# Side-chain requirements for a nanobody against a PRC-barrel protein

The target is a PRC-barrel domain-containing protein from Anaerolineales, and the sequence used may represent a single domain of it.

Target sequence: MFHQLFYRQRPRNENALTMLRDKKLRRGTAVWTADGHDIGHALRLHHRQNDVNPDLKLYGSYLELFSIPFGGATYIPTDFIRDYDPADNKLLLSVTLKDIAKETWNRMPLFIAHRQTTIEPLA

The binder is a nanobody (VHH) of 123 residues, numbered sequentially along its chain rather than by an antibody scheme.

Starting design: QVQLQESGGGLVQAGGSLRLTCALSERTSSIAFMGWFRQPPGKEREFVASLFLDNGITHYTDSVKGRFTISRDNAENTLYLQMNSLKTEDTAVYYCAAYVDNEDDPLNDKLYWGQGTQVTVSS

Computed backbone of the complex, before any changes:
């Protein structure tokens, strides 16, 4: 109950994927949290192939990055990408480092582990 | 199998310079990035710098920006870390790392480590 109130207050950018493609997000782009932590390097995009269970909190597309604080792959829904500046080589998230840990986005989603995605390489 | 061998560590006075070298056992197109990590005495291993091989994008932890430079020699399969204006806080075992991007199975990406080289900065 308390966690649902926090999720409803976070801004979502449903146009984020279009922006990333228009600006040609580069592999290795620095990824920054809303609270100013440099958390890693962008690697690739994952797109869920099916939406077979509407009761699960699943997103359509995820950015995979190598995460410095978590020491491995981290999977951030593209809905929480606030902005990308190719000139600064910097991608800004709308979520904090603590938010990522609470959501367990530092773990591979099961639908990715079960290969129910299309993988898109970055520029 | 990727094998990494660091060299160039040693004892240096504060304000001095060292250049670390990492020899890669074989060239492979499946390496996404190479980098340097370090483990200070009594602390966990931490990120220092990285270089993406296909596009040259670099990344540095804040404490080394402006002092350290990561580079490579494609012909020699060699990664370098030029360390200038060294501080006692830079004392650590430095590790070379390579992140292998398995195109046939992206879920099996792997980070390979060298054995480490000691850098000691005295006041």
């Amino acid at each position: 109950m308390f966690h649902q109130l926090f999720y409803r207050q976070r801004p979502r950018n449903e146009n984020a994927l279009t922006m990333l493609r228009d600006k040609k997000l580069r592999r290795g782009t620095a990824v920054w949290t809303a609270d100013g932590h440099d958390i890693g390097h962008a690697l690739r995009l994952h797109h869920r192939q099916n939406d077979v269970n509407p009761d699960l909190k699943l997103y359509g597309s995820y950015l995979e990055l190598f995460s410095i604080p978590f020491g491995g792959a981290t999977y951030i829904p593209t809905d929480f990408i606030r902005d990308y500046d190719p000139a600064d080589n910097k991608l800004l998230l709308s979520v904090t480092l603590k938010d990522i840990a609470k959501e367990t986005w530092n773990r591979m989603p099961l639908f990715i582990a079960h290969r129910q995605t299309t993988i898109e390489p970055l520029a | 199998q990727v094998q990494l061998q660091e060299s160039g560590g040693g004892l240096v006075q504060a304000g001095g310079s060292l250049r670390l070298t990492c020899a890669l056992s074989e060239r492979t197109s499946s390496i996404a990035f190479m980098g340097w990590f370090r483990q200070p005495p009594g602390k966990e291993r931490e990120f220092v710098a990285s270089l993406f091989l296909d596009n040259g994008i670099t990344h540095y932890t804040d404490s080394v920006k402006g002092r350290f430079t990561i580079s490579r020699d494609n012909a020699e399969n060699t990664l370098y870390l030029q360390m200038n204006s060294l501080k006692t806080e830079d004392t650590a075992v430095y590790y070379c790392a390579a992140y292998v991007d398995n195109e046939d199975d992206p879920l099996n990406d792997k980070l390979y480590w060298g054995q480490g080289t000691q850098v000691t900065v005295s006041s």

The site centers on target strands bearing Gly28, His41, Leu43, Arg44, Glu64 and Phe66. Around them lie the loop residues Arg27, Asp38, Ile68, Met108 and Arg115, the helical Ile112 and Ala113, and Ile119 on a further strand. Every structure and effect described here is a prediction, with no binding measurement behind it. Each variant is built on, and compared with, the best design up to that point, called the template.

## The CDR2 turn and target Arg27

Asp54→Leu, in CDR2, is computed to be strongly unfavorable. The aspartate only grazes target Arg27, and the leucine finds no lasting partner. In this pose the edit probably removes a useful negative charge near the arginine without burying hydrophobic surface in return.

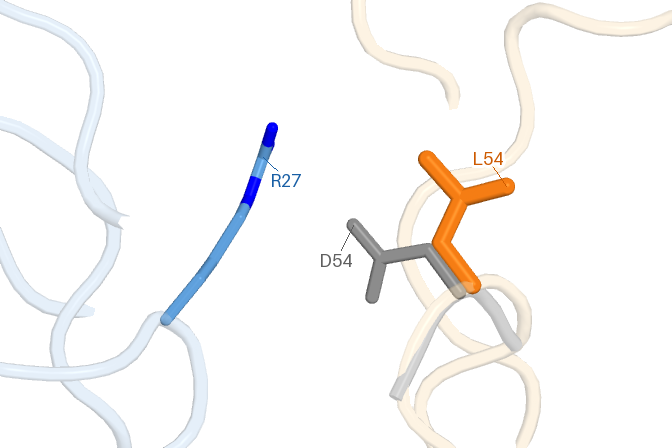
Asp54→Leu beside target Arg27, with the old side chain in gray, the new one in orange and target residues in blue. In every panel, a dashed line is a polar contact in that particular model; some don't hold up in repeat predictions, and the text doesn't count them.

At the next position, Asn55→Val is also computed to be strongly unfavorable. The asparagine hydrogen-bonds to the backbone of target Arg27, whereas valine merely brushes Arg26, Arg27 and Ala123. A polar anchor appears to be lost with nothing to replace it in this setting.

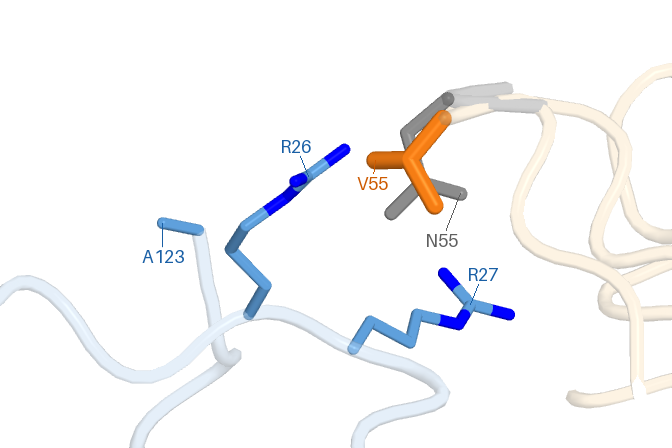
Asn55→Val with target Arg26, Arg27 and Ala123.

## CDR3 and its neighbors across the site

The CDR3 edit Leu111→Arg is computed to be unfavorable. Both side chains rest against target Phe66, so the contacts alone do not explain the result. A charged group may suit this aromatic surface less well than leucine does.

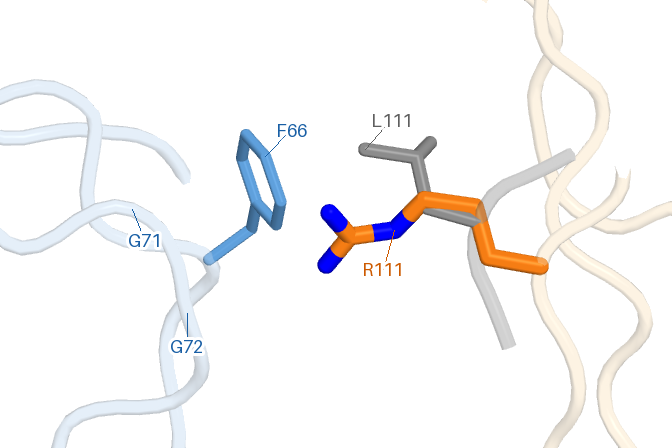
Leu111→Arg with target Phe66, Gly71 and Gly72.

For Asn108→Asp the computed effect is neutral, and the template is retained. Neither residue engages the target consistently. Binder Ile57 loses its contact with target Asn89, as it does with Asp54→Leu, so that loss alone seems to matter little.

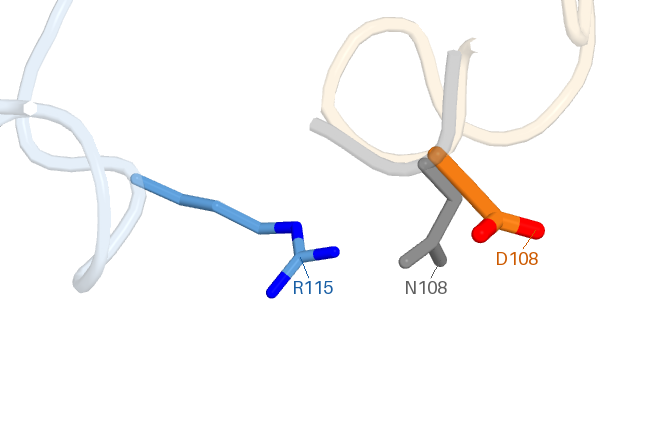
Asn108→Asp with target Arg115.

The combination Asp54→Leu/Leu107→Pro/Asn108→Asp is computed to be strongly unfavorable. In the template, binder Leu107 lies against target Met108, Ile112, Ala113 and Arg115, but the variant cannot be placed reliably. Because Asp54→Leu is costly by itself here, the result says little about the proline.

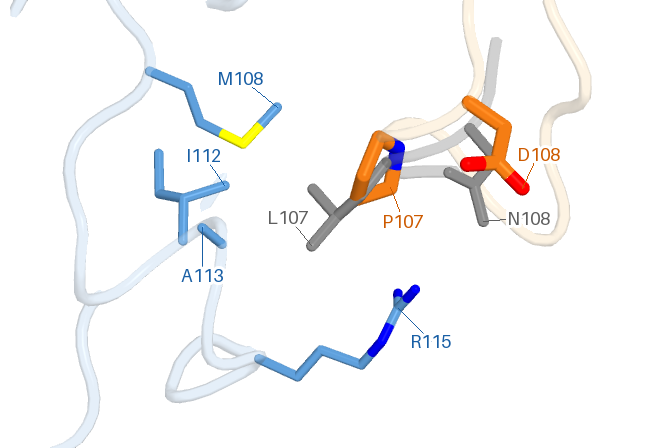
Leu107→Pro and Asn108→Asp with target Met108, Ile112, Ala113 and Arg115.

Phe52→Leu/Tyr99→Val/Pro106→Trp is likewise computed to be highly unfavorable. Binder Phe52 normally covers target Arg27, Gly28, His41 and Leu43, while binder Tyr99 meets Leu43 and Phe66 and binder Pro106 meets Ile119. No dependable pose emerges. Shrinking the aromatics or crowding the proline's niche could each be responsible.

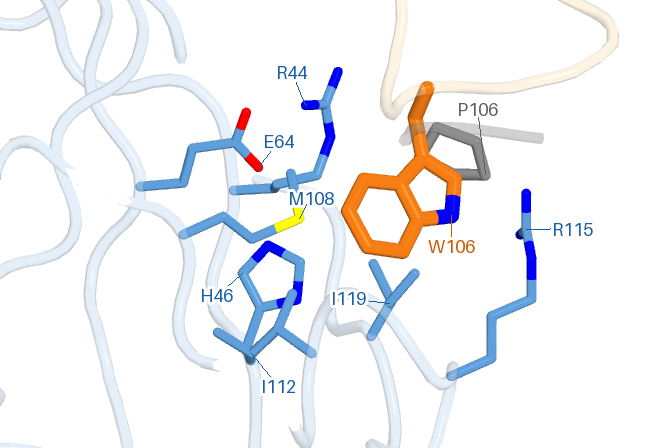
Pro106→Trp among target Arg44, His46, Ile112, Arg115 and Ile119.

## The Arg27, Arg44 and His41 surfaces

Asp54→Phe is computed to be strongly unfavorable. The light contact with target Arg27 gives way to a complex too uncertain to interpret. Like leucine, phenylalanine removes the charge, and its ring may be hard to accommodate in this pose.

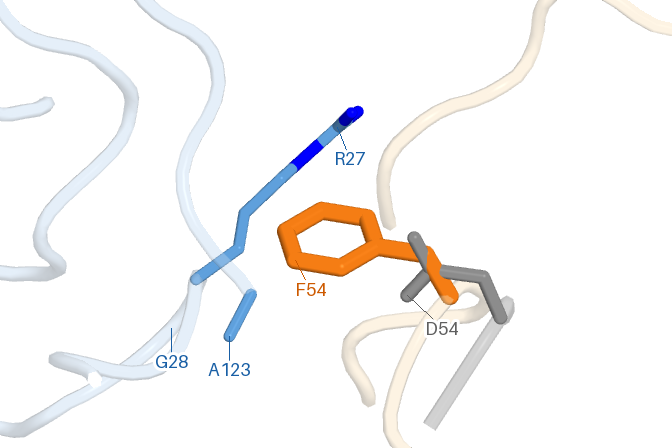
Asp54→Phe laid onto the earlier design's pose, with target Arg27, Gly28 and Ala123.

In CDR3, Tyr99→Asp/Pro106→His/Asp109→Asn is computed to be very unfavorable. Binder Asp99 gains a salt bridge to target Arg44 but gives up the tyrosine's contacts with Leu43 and Phe66, while binder Asn109 loses the aspartate's bridge to Arg44. Binder His106 hydrogen-bonds to the target Ile112 backbone and touches Arg115 and Ile119. Elsewhere, the hydrogen bonds from binder Ser50 to target His41 and from binder His59 to target Asp38 disappear. The new polar contacts seem not to repay these losses, although no single edit can be blamed.

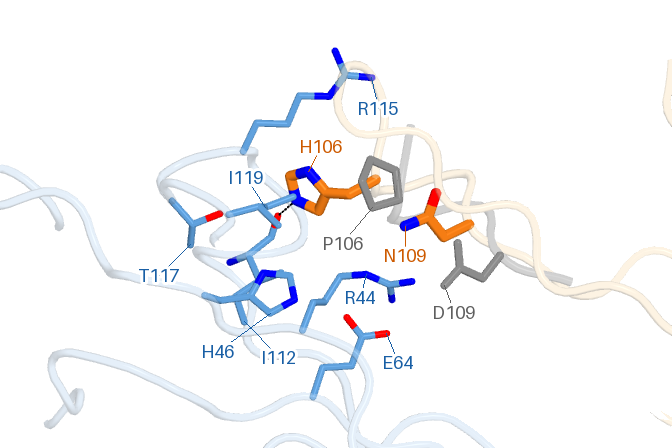
Pro106→His and Asp109→Asn with target Arg44, Glu64, Ile112, Arg115 and Ile119.

Computation also finds the CDR2 edit His59→Tyr strongly unfavorable. Tyrosine keeps the histidine's contacts with target Ala30, Asp38 and His41, including a hydrogen bond to Asp38. Only the contact of binder Ile57 with target Asn89 is lost, which leaves the penalty unexplained.

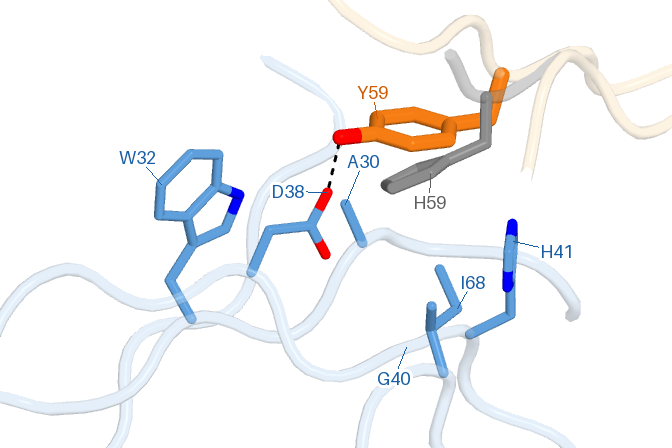
His59→Tyr with target Ala30, Asp38 and His41.

## CDR1, CDR2 and the Phe66 patch

Phe33→Lys, in CDR1, is computed to be strongly unfavorable. The original ring sits against target Phe66, and with lysine the nanobody has no credible placement. The likely cost is that of putting a flexible, charged chain into a hydrophobic contact.

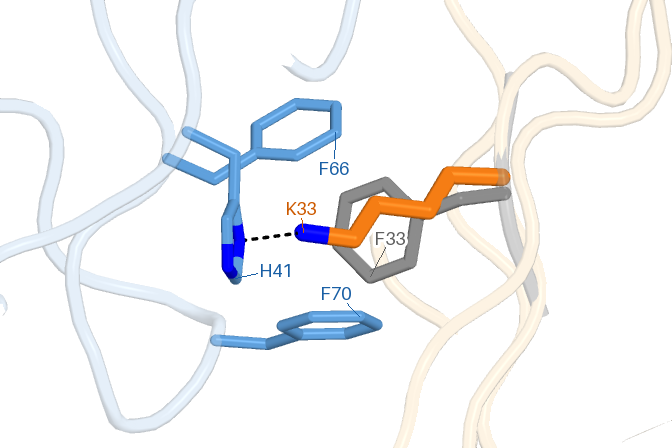
Phe33→Lys with target His41, Phe66 and Phe70.

With Phe33→Tyr/Phe52→Trp/Asp105→Asn, the computed effect is again highly unfavorable. The edits enlarge the rings facing target Phe66 and His41 and remove the charge that pairs with target Arg115. The resulting pose is unreliable, so crowding and loss of the salt bridge cannot be told apart.

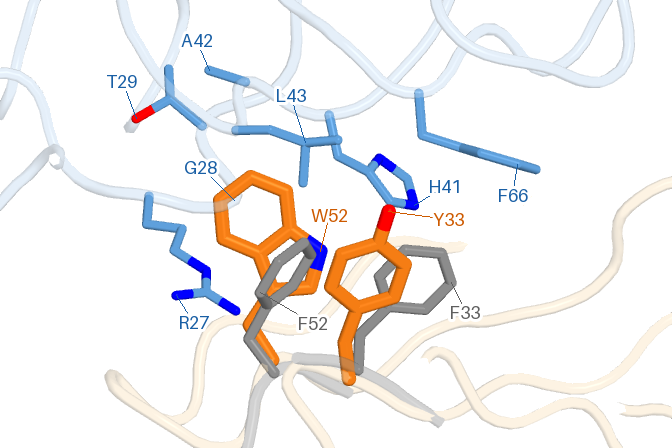
Phe52→Trp and Phe33→Tyr laid onto the earlier design's pose, with target Arg27, His41, Leu43 and Phe66.

Phe33→Leu/Phe52→Ser/Asp101→Leu is computed to be unfavorable, though less severely. Binder Leu33 still reaches target Phe66 and also touches His41, but binder Ser52 only skims Gly28 and His41. Binder Leu101 leans on target Arg27 in place of the salt bridges to Arg27 and Arg44, and binder Leu111 leaves target Phe66. Reduced burial and lost charge pairing are both plausible causes.

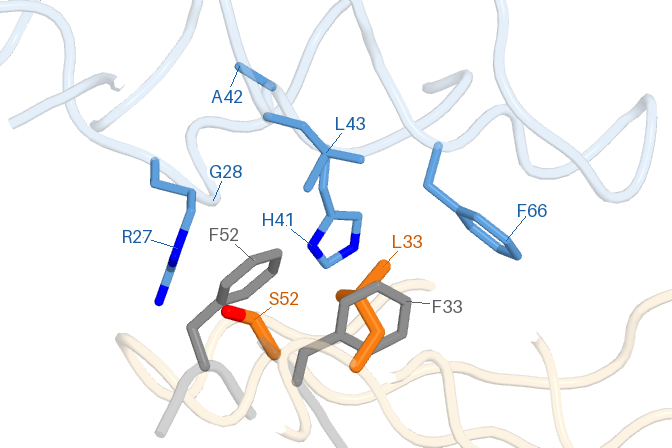
Phe52→Ser and Phe33→Leu with target Gly28, His41, Leu43 and Phe66.

The variant Phe33→Ile/Asn55→Asp/Asp101→Asn is computed to be strongly unfavorable. It alters the contact with target Phe66, removes the side-chain donor to the Arg27 backbone and neutralizes the partner of Arg27 and Arg44. Without a trustworthy pose, these contributions remain unresolved.

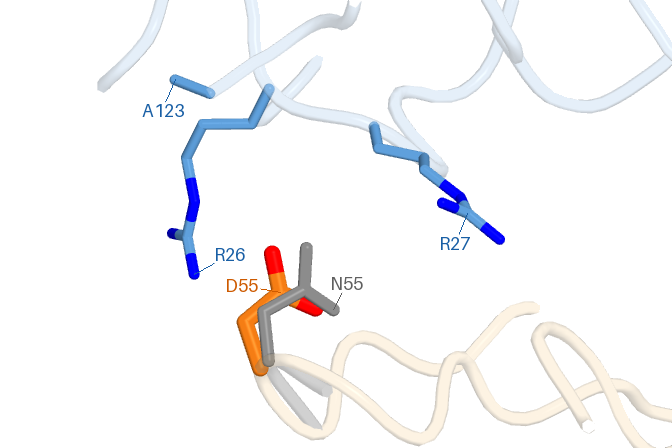
Asn55→Asp laid onto the earlier design's pose, with target Arg26, Arg27 and Ala123.

A strongly unfavorable effect is computed for Phe33→Tyr/Asn55→Lys/Ile57→Ala as well. Alanine shortens a side chain that touches target Arg26 and Asn89, lysine brings positive charge toward Arg27, and tyrosine adds a hydroxyl near Phe66. Any of these might account for the lack of a well-defined complex.

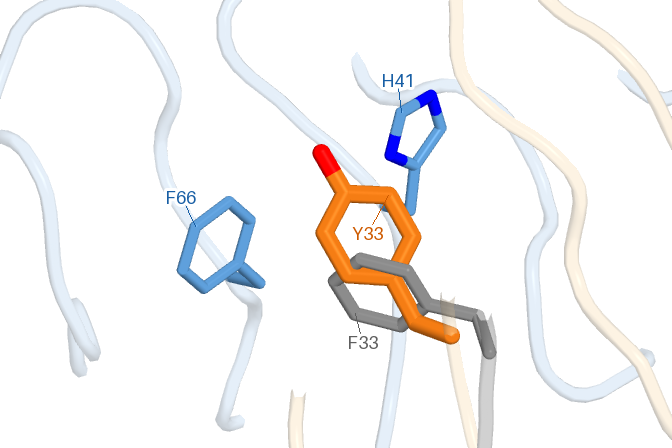
Phe33→Tyr with target His41 and Phe66.

## CDR2 and CDR3 around Gly28 and Arg44

Ile57→Val/Leu107→Pro/Asp109→Ser is computed to be favorable, and this variant becomes the template. Binder Val57 keeps target Arg26 and exchanges Asn89 for Gly28, while binder Pro107 retains only Met108 from the leucine's patch. Binder Ser109 leaves the interface, ending both a salt bridge to target Arg44 and a close approach to the like-charged Glu64, which binder Asp101 now nears instead. Binder Glu103 settles against target Arg44, binder Asn55 adds a hydrogen bond to the target Ala123 backbone, and binder Pro106 loses target Ile119. Proline may stiffen CDR3 usefully, but the contacts give no clear explanation and the credit belongs to the group.

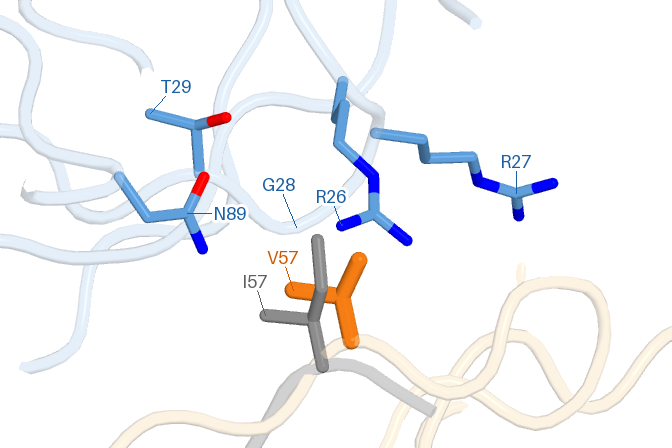
Ile57→Val with target Arg26, Gly28 and Asn89.

On this new template, Asn55→Val is computed to be favorable and is carried forward. Hydrogen bonds to target Arg26, Arg27 and Ala123 give way to valine packing against Gly28, and the pose shifts. Binder Phe33 moves from target His41 to Ile68, binder His59 replaces Ser50 as the hydrogen-bond partner of His41, and binder Asp54 closes on target Arg27. The same edit is costly in the starting design, which suggests that valine pays only when the loop can settle onto the surface that glycine leaves open.

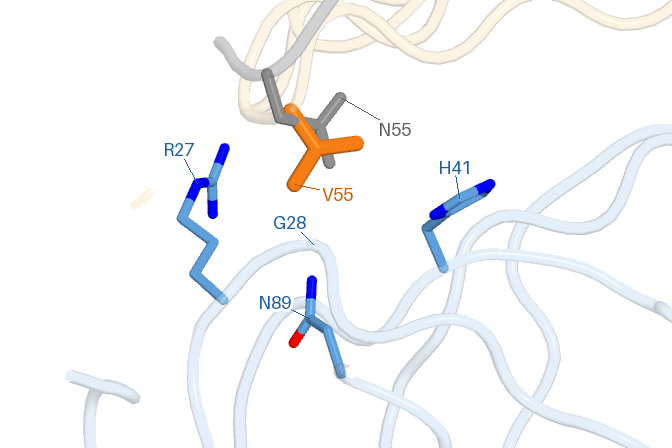
Asn55→Val with target Arg27, Gly28, His41 and Asn89, the old binder being laid onto the new pose.

Asp54→Leu, made next, is computed to be favorable and joins the template. The aspartate's salt bridge to target Arg27 is lost, but leucine lies along Arg27 and Gly28, and binder Glu103 gains contact with Arg27. Unlike in the starting design, leucine now has a surface to cover, and other acidic residues of the binder presumably satisfy the arginine's charge.

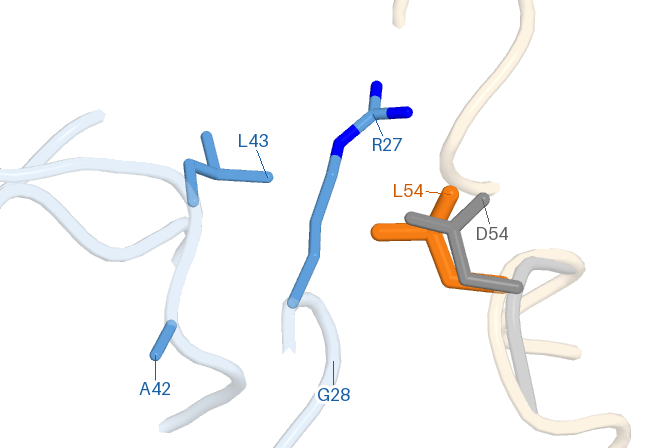
Asp54→Leu with target Arg27, Gly28, Ala42 and Leu43.

The CDR3 edit Asn102→Ala is computed to make no appreciable difference and is not kept. Asparagine only glances off target Arg44 and alanine makes no persistent contact, so the position appears peripheral.

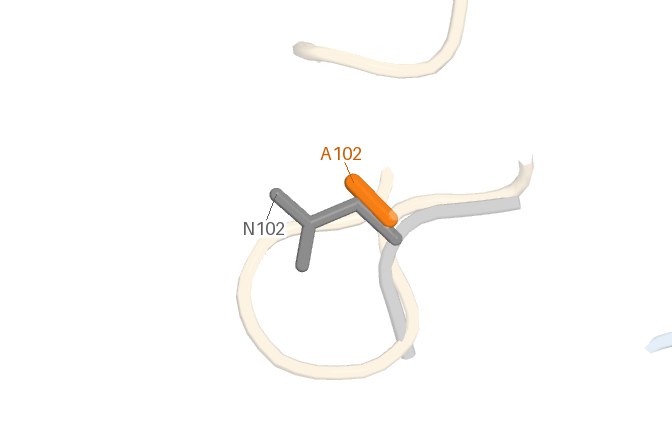
Asn102→Ala, with no target residue close enough to be drawn.

## What the target asks of a binder

The best design carries Asp54→Leu/Asn55→Val/Ile57→Val/Leu107→Pro/Asp109→Ser. It is computed to be far more favorable than the starting design, and its interface is predicted with confidence.

Final design: QVQLQESGGGLVQAGGSLRLTCALSERTSSIAFMGWFRQPPGKEREFVASLFLLVGVTHYTDSVKGRFTISRDNAENTLYLQMNSLKTEDTAVYYCAAYVDNEDDPPNSKLYWGQGTQVTVSS

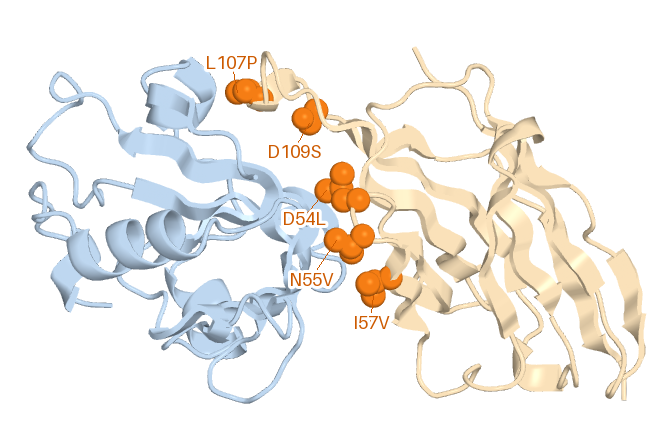
The whole final complex, with the target in pale blue, the binder in pale orange and side chains that differ from the start as orange spheres.

The predictions favor a hydrophobic center, with binder Phe33, Phe47, Phe52, Tyr99 and Leu111 covering target Phe66 and Ile68, and binder His59 hydrogen-bonding to target His41. Acidic side chains meet the surrounding target arginines: Asp101 pairs with Arg27 and Arg44, Glu103 with Arg27, and Asp105 with Arg115. Compact binder prolines at 106 and 107 fit against target Ile119, Met108 and Ile112. Several of these assignments rest on modelled contacts or grouped edits rather than isolated changes.

Near target Gly28, the predictions favor aliphatic residues at binder positions 54 and 55, but only with the preceding edits in place: valine at 55 after the changes at 57, 107 and 109, and leucine at 54 after that. They disfavor positive charge at binder positions 33 and 111, tyrosine at 59 and, in the starting pose, phenylalanine at 54. Binder positions 102 and 108 appear tolerant of the substitutions tried.